The target is a LysR substrate-binding domain-containing protein from Pseudomonadota.

Target sequence: MPRVSNHANVRNVGARHRLQLTDLEEVTCAAPTCLERFGTPQNIDALKGHQMIWFRSTATGSILPLEFVQNGILRTVSLPTPITVSGADTLAHCARLGLGIIQKPRYSAAEDLAAGRLIELLSDTPPAPSPVSIFYPRDRYLSPRVRVFIDWAVKAFSHQ

Starting nanobody: EVQLVESGGGLVQPGGSLRLSCAASGRISGIFASGWYRQAPGKGRELVAGITSSGSTTGYADSVKGRFTISRDNAKNTLYLQMNSLRPEDTAVYYCAFLELIGPPYGYYLPLYWGQGTLVTVSS

Here is the predicted structure of the unmutated complex.
């Protein structure tokens, strides 16, 4: 893994340095066809009877529950799934097909939300923001030129 | 797996214009940001322009502000650089770069991809 990656645990032998760059706002969303089939949930408790698309972490092998922040308290919900995916593009594609509820960064959903391909749900109880990190080999450092691009991009996303 | 191919370079007179393209092939899960670098002879690579995946935020090196415009077409996974009012100082190999966003859980990671470069020569 010589490329930059978001690994949850860097304590392992041959570990890489982790550099946390920023947090990304996340959204809960589903396609109109999903909502036609299962209803539009108005609160977290109304998720009973719905399904989600399970995302399997390539870093941990774990399936991610849906997460919500309600009154400053993190709450997690697991729902049944018709499909498990491990890529962000595949997650979004399956959601657009109406297969279930997902959570993803707002910036990456913006086009689908504007076009009505995905509908934001439960906006009063959003997920916690997600950290964005790079990993690089312990015996190296980031090139200054690479760092300039990353810093610019992170700053630009912080005002989104 | 992801490959970036630049095109549109060439020889142009001072004051002229060129439009660079960078086509991405392969599967891209998501884009965090994209940009153009250039490397003049005997110098290091410098960031010329950047654009966020939202498409609304752009940034430019002071030396190219007002002359260069970065843009992208998400449907084609293509990045562009419109270069106007070119100067001899703009002579360089131009490289595109993509920061892909991959994840979650517990956050995201940002693999960086580079193209092979396209030469721009500004000479009378």
């Amino acid at each position: 893994m010589p490329r930059v990656s978001n690994h949850a645990n860097v304590r392992n032998v041959g570990a890489r340095h982790r550099l946390q760059l920023t947090d990304l706002e996340e959204v809960t969303c589903a396609a109109p066809t999903c909502l036609e089939r299962f209803g539009t949930p108005q609160n977290i408790d109304a998720l009973k009877g719905h399904q989600m698309i399970w995302f399997r972490s390539t870093a941990t092998g774990s399936i991610l529950p849906l997460e919500f922040v309600q009154n400053g308290i993190l709450r997690t919900v697991s729902l049944p799934t018709p499909i498990t995916v491990s890529g962000a593009d595949t997650l979004a594609h399956c959601a657009r097909l109406g297969l279930g509820i997902i959570q993803k960064p707002r910036y990456s959903a913006a086009e689908d939300l504007a076009a009505g391909r995905l509908i934001e749900l439960l906006s009063d109880t959003p997920p916690a923001p997600s950290p964005v990190s790079i990993f690089y080999p312990r015996d190296r450092y980031l090139s200054p030129r690479v760092r300039v691009f990353i810093d610019w991009a992170v700053k630009a996303f912080s005002h989104q | 797996e992801v490959q970036l191919v630049e095109s549109g370079g060439g020889l142009v007179q001072p004051g002229g214009s060129l439009r660079l393209s960078c086509a991405a092939s392969g599967r891209i899960s998501g884009i965090f940001a994209s940009g153009w670098y250039r490397q003049a002879p005997g110098k290091g690579r410098e960031l010329v322009a950047g654009i966020t995946s939202s498409g609304s935020t752009t940034g430019y090196a002071d030396s190219v502000k007002g002359r260069f415009t970065i843009s992208r077409d998400n449907a084609k996974n293509t990045l562009y650089l419109q270069m106007n009012s070119l100067r001899p100082e703009d002579t360089a190999v131009y490289y595109c770069a993509f920061l892909e966003l991959i994840g979650p859980p517990y956050g995201y990671y940002l693999p960086l991809y580079w193209g092979q470069g396209t030469l721009v020569t500004v000479s009378s």

All structures and binding outcomes here come from computation, not measurement.

Round 1 changes the binder's T to R at position 57, P to G at 104 and L to N at 110. On the target, the threonine contacts A156 and Q160, the proline F55 and L64, and the leucine V132 and I134. The set is predicted to impair binding, and no reliable pose emerges. A polar asparagine may suit that hydrophobic strand poorly, though no replacement is isolated.

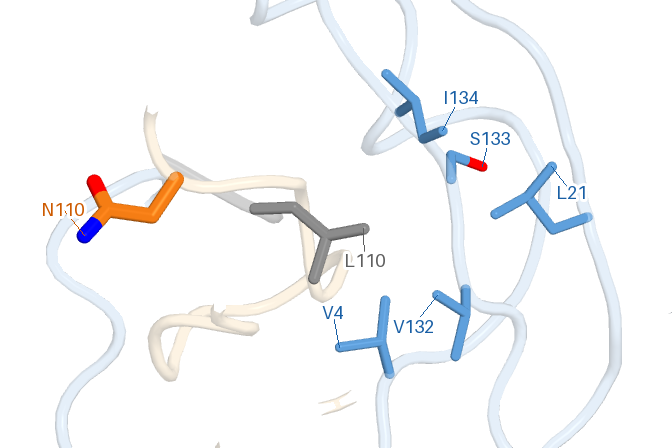
L to N at position 110, with the old side chain gray, the new one orange, and target residues including V132 and I134 blue. The close-ups each come from a single predicted structure, whose polar contacts are dashed; some don't hold up in repeat predictions, and the text doesn't count them.

Round 2 tries F to I at position 32, P to F at 104 and P to Y at 105. Binder F32 rests on target A153, V154 and F157, while the prolines cover target F55, S57 and L64. By the model, this variant is less likely to bind. Its placement is uncertain; losing both prolines may loosen CDR3, the long binding loop.

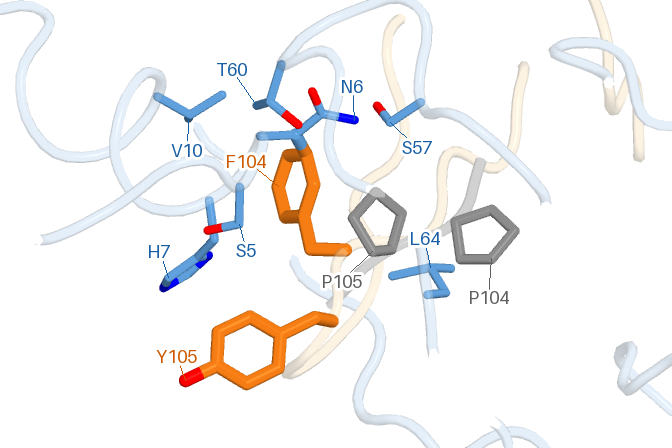
P to F at position 104 and P to Y at 105, near target S57, T60 and L64.

Round 3 combines S to W at position 34, P to L at 104 and L to F at 112. The serine grazes target F149, the proline meets target F55 and L64, and the leucine lies against target V146 and F149. The modelled interface deteriorates. There is no dependable pose, but two larger rings could crowd the target helix.

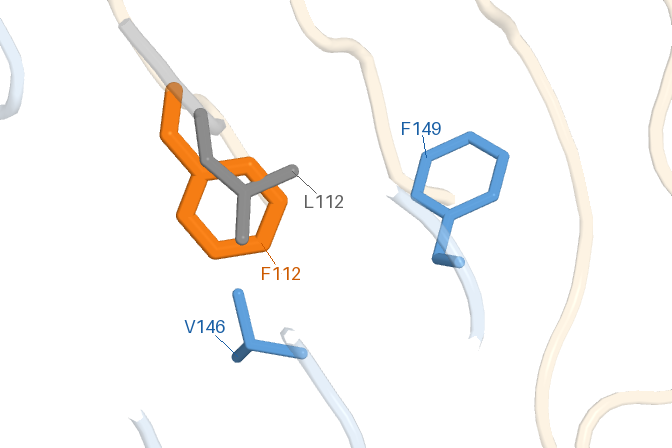
L to F at position 112, overlaid on the earlier pose beside target V146 and F149.

Round 4 makes F to N at position 32, S to Y at 34 and Y to G at 108. The first two sites face the target helix bearing F149 and F157. Binder Y108 hydrogen-bonds to target E26, packs against target P105, S130 and V132, and pairs its backbone with target P131 and S133. The changes are predicted to be very harmful. The new contacts are unresolved, though losing two aromatic groups plausibly removes much of the packing.

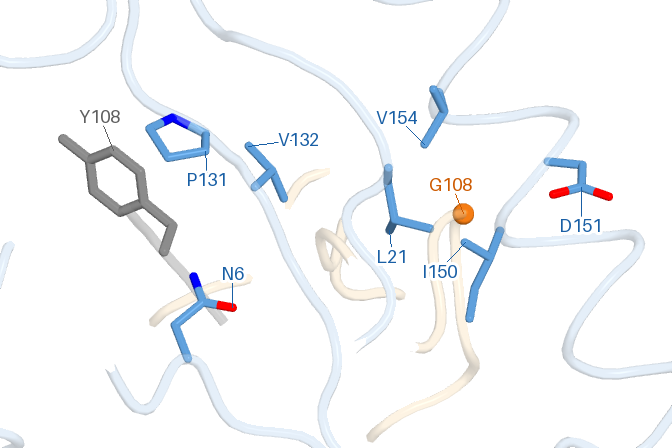
Y to G at position 108, overlaid on the earlier pose near target L21, P131 and V132.

Round 5 tests P to G at position 104 alone, removing the ring that touches target F55 and L64. The modelled interface improves, and this design displaces the start as the incumbent, the best so far. The glycine has no lasting contact, binder S29 loses its backbone bond to target D89, and binder P105 leaves target L64. Contacts thus do not explain the gain; perhaps glycine lets the loop relax. Round 1's loss probably involves its other replacements.

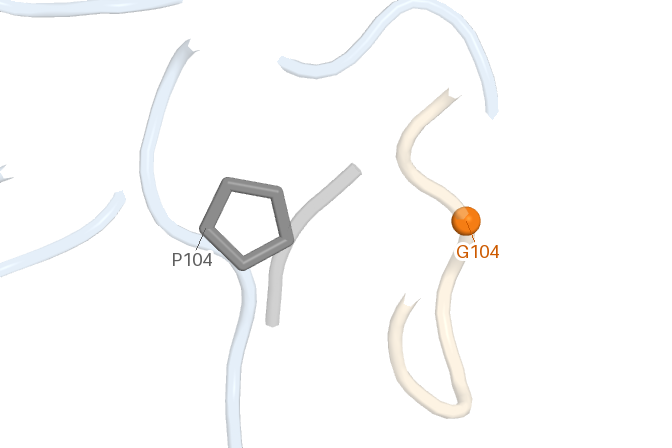
P to G at position 104, with the old binder overlaid on the new pose.

Round 6 introduces Y to R at position 106, G to D at 107 and P to R at 111. The tyrosine lies on target A8 and V13, the glycine brushes target P131, and the proline has no steady partner. The trio is predicted to improve binding and is kept. Binder R106 forms a salt bridge with target E67 and a backbone hydrogen bond to target S130, while the other two make little or no contact. Charge pairing is a plausible reason, but the credit belongs to the group.

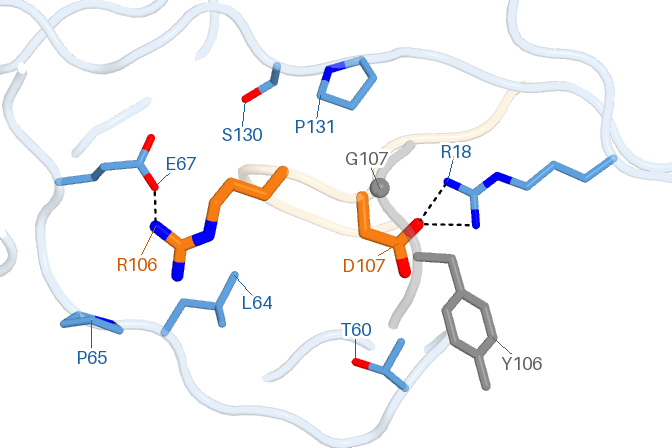
Y to R at position 106 and G to D at 107 near target R18, E67 and S130, with the old binder overlaid on the new pose.

Round 7 brings G to L at position 50, L to P at 99 and Y to H at 108. The glycine skims target W152, the leucine packs against target F149 and I150, and the tyrosine engages target E26 and the strand around V132. The variant is far less likely to bind, by the model, and cannot be placed confidently. Proline may distort the base of CDR3 while giving up hydrophobic contact.

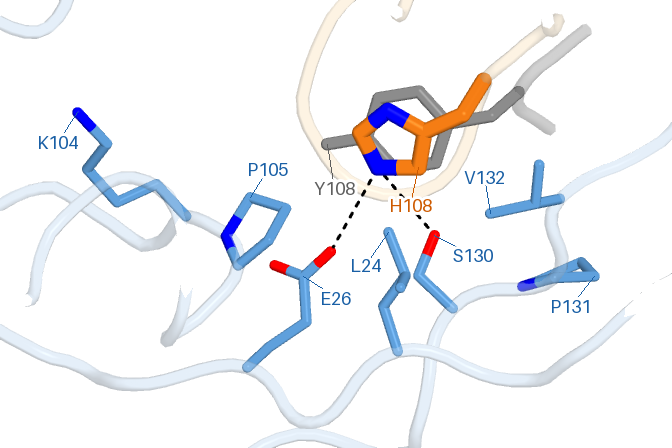
Y to H at position 108, among target E26, P105, S130 and V132.

Round 8 pairs G to S at position 35 with E to D at 100. The glycine only just reaches target F149, and the glutamate has no stable contact. The pair is predicted to be helpful and joins the incumbent. Binder S35 now packs against target F149, perhaps filling a small gap. Binder G104 gains a backbone hydrogen bond to target S57, although binder R45 and R106 lose theirs to target R145 and S130.

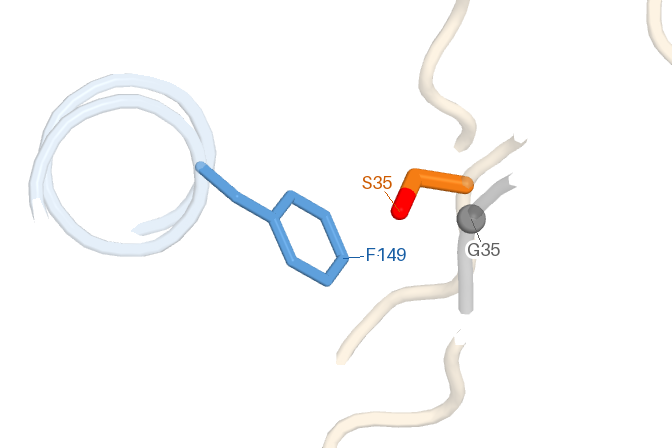
G to S at position 35, beside target F149.

Round 9 applies S to N at position 56, P to L at 105 and Y to K at 108. The serine hydrogen-bonds to target Q160, the proline sits on target F55, S57 and L64, and the tyrosine on target P105 and S130. The modelled interface deteriorates. Binder K108 gains a salt bridge with target E26, but N56 loses its partner and L105 lies against the target's acidic E26 and E67. The new charge pair apparently cannot offset these changes.

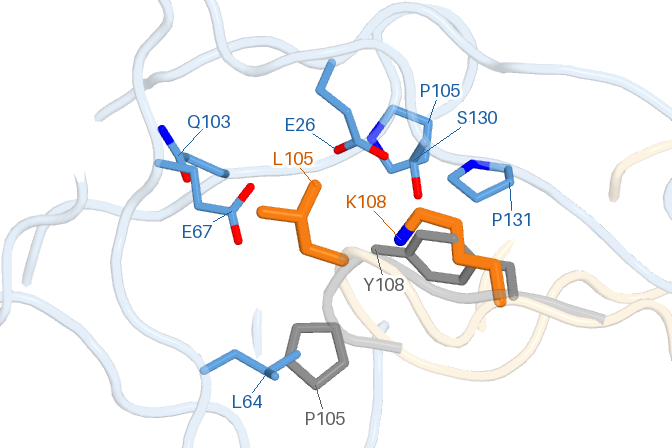
Y to K at position 108 and P to L at 105, near target E26, L64 and E67.

Round 10 changes S to G at position 35, S to G at 53 and D to S at 107. The serines touch target F149 and Y107 respectively, and the aspartate by now has a salt bridge to target R18. Binding becomes less likely, by the model. All three new residues make only glancing contact, suggesting that the lost packing, the charge pair, or both matter.

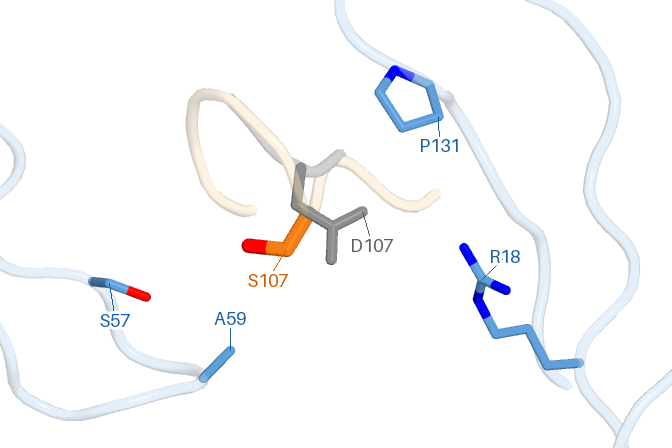
D to S at position 107, with target R18, S57 and A59.

Round 11 tries F to W at position 32 and P to G at 105. The phenylalanine nestles among target Y107, A153 and F157; the proline covers target F55, S57 and L64. Together the replacements are predicted to impair binding severely. Tryptophan also reaches target T22 and V154, but glycine nearly vacates the proline's patch, and binder G104 loses its bond to target S57. Extra contact at one site may not repay a looser loop at another.

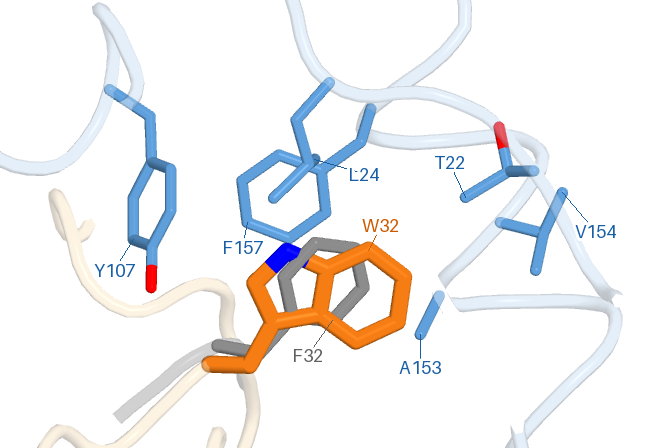
F to W at position 32, among target T22, Y107, A153 and F157.

Round 12 makes G to L at position 59, Y to G at 108 and Y to F at 109. The glycine grazes target W152, and the tyrosines line the target strand from S130 to F135. The modelled interface deteriorates sharply. Binder L59 gains packing on target W152, but G108 scarcely meets the strand and F109 keeps only target F135. A weaker grip on this strand is a likely contributor.

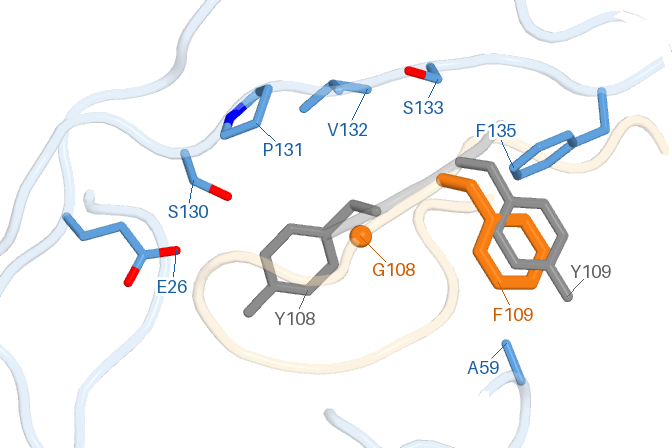
Y to G at position 108 and Y to F at 109, along target P131, S133 and F135.

Round 13 combines G to V at position 50, T to L at 52 and L to Y at 110. The first two sites border target W152; the leucine contacts target L21 and V132 and pairs its backbone with target S133. The predicted harm is large, and no trustworthy pose results. Each replacement adds bulk, so crowding is possible.

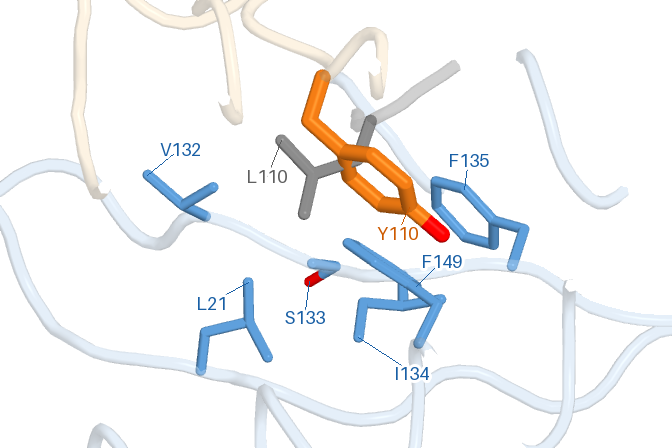
L to Y at position 110, near target L21, V132 and I134.

Round 14 tests L to W at position 99 and Y to N at 109. The leucine touches target F149 and I150, the tyrosine target S133 and F135. By the model, binding is much less likely. Tryptophan extends to target I134 and V146, yet binder Y37 loses target F149, and asparagine retains only target F135. The large ring may disturb its neighbours' fit.

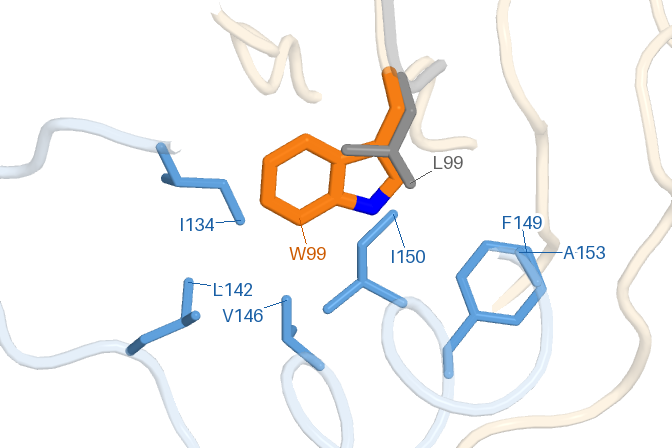
L to W at position 99, among target I134, V146, F149 and I150.

Round 15 introduces G to A at position 104 and P to T at 105. The glycine backbone bonds to target S57, and the proline rests on target F55, S57 and L64. This is predicted to impair binding greatly. Alanine takes over target F55 and L64 without the backbone bond, while threonine hydrogen-bonds to target E26. The loop seems to shift, so glycine followed by proline may set its preferred shape.

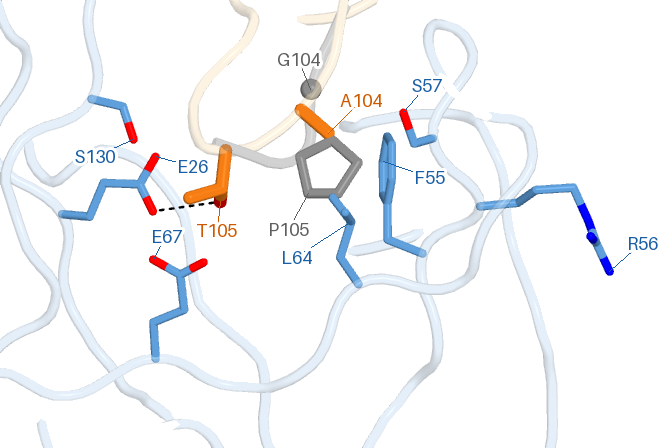
G to A at position 104 and P to T at 105, near target E26, F55, S57 and L64.

Round 16 pairs S to N at position 53 with G to T at 59. The serine lies against target Y107, and the glycine lightly meets target W152. The modelled interface deteriorates markedly. Asparagine keeps its partner and threonine packs against target W152, while binder L110 loses target L21. These modest shifts do not readily explain so large a loss.

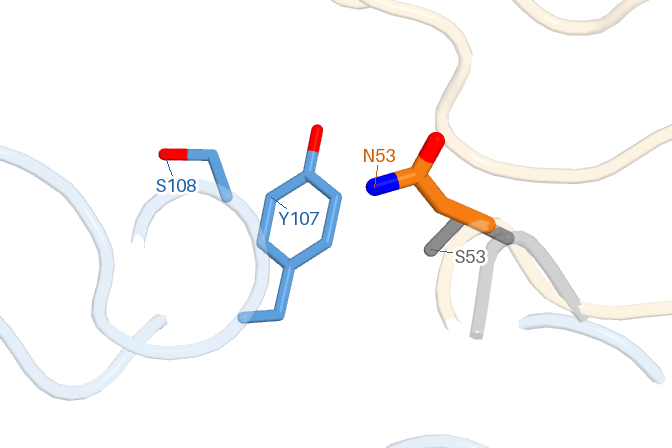
S to N at position 53, beside target Y107 and S108.

Round 17 applies G to Y at position 59, at the edge of target W152, and P to Q at 105, over target F55, S57 and L64. The pair is predicted to be highly harmful. Tyrosine packs against target W152, but glutamine keeps only target L64, and binder G104 loses its hydrogen bond. Either added bulk or lost loop rigidity could be responsible.

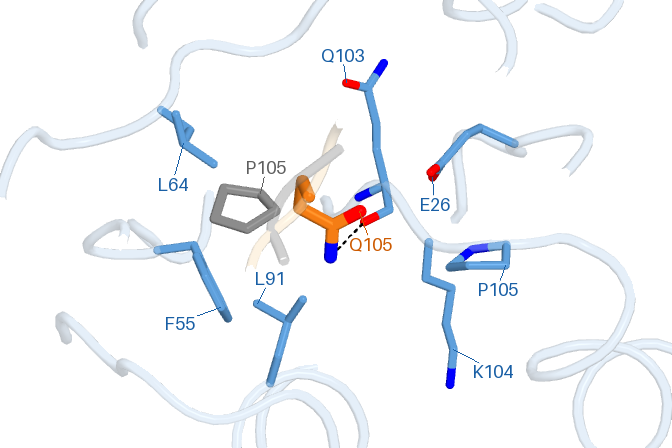
P to Q at position 105, near target E26, F55 and L64.

The best design is the incumbent from round 8, which by the model is far more likely to bind than the start. It carries G to S at position 35, E to D at 100, P to G at 104, Y to R at 106, G to D at 107 and P to R at 111.

Final sequence: EVQLVESGGGLVQPGGSLRLSCAASGRISGIFASSWYRQAPGKGRELVAGITSSGSTTGYADSVKGRFTISRDNAKNTLYLQMNSLRPEDTAVYYCAFLDLIGGPRDYYLRLYWGQGTLVTVSS

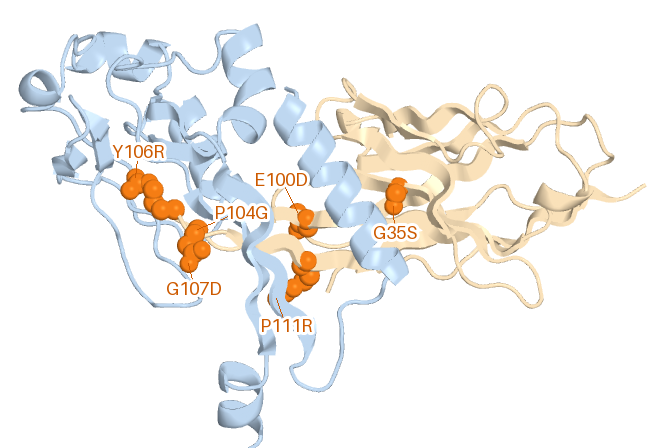
The final complex, with the target pale blue, the binder pale orange, and side chains that differ from the start as orange spheres.

The predictions favor a binder that covers the target helix from R145 to F157 with closely fitting, mostly hydrophobic residues: F32, A33, Y37, L47, L99 and L112, with a small serine at 35. Along the target strand from S130 to F135, they favor tyrosines at binder positions 108 and 109 and leucine at 110, combining packing with backbone hydrogen bonds. Just before these, they favor a flexible G104, a rigid P105, and R106 and D107 to complement target E67 and R18.

Only the glycine at 104 is supported by a lone replacement; the other preferences are inferred from groups. With that caution, the predictions argue against enlarging binder positions 34, 50 or 59 and against replacing binder F32, L99, P105 or Y108 through L110, even when a new side chain adds contacts.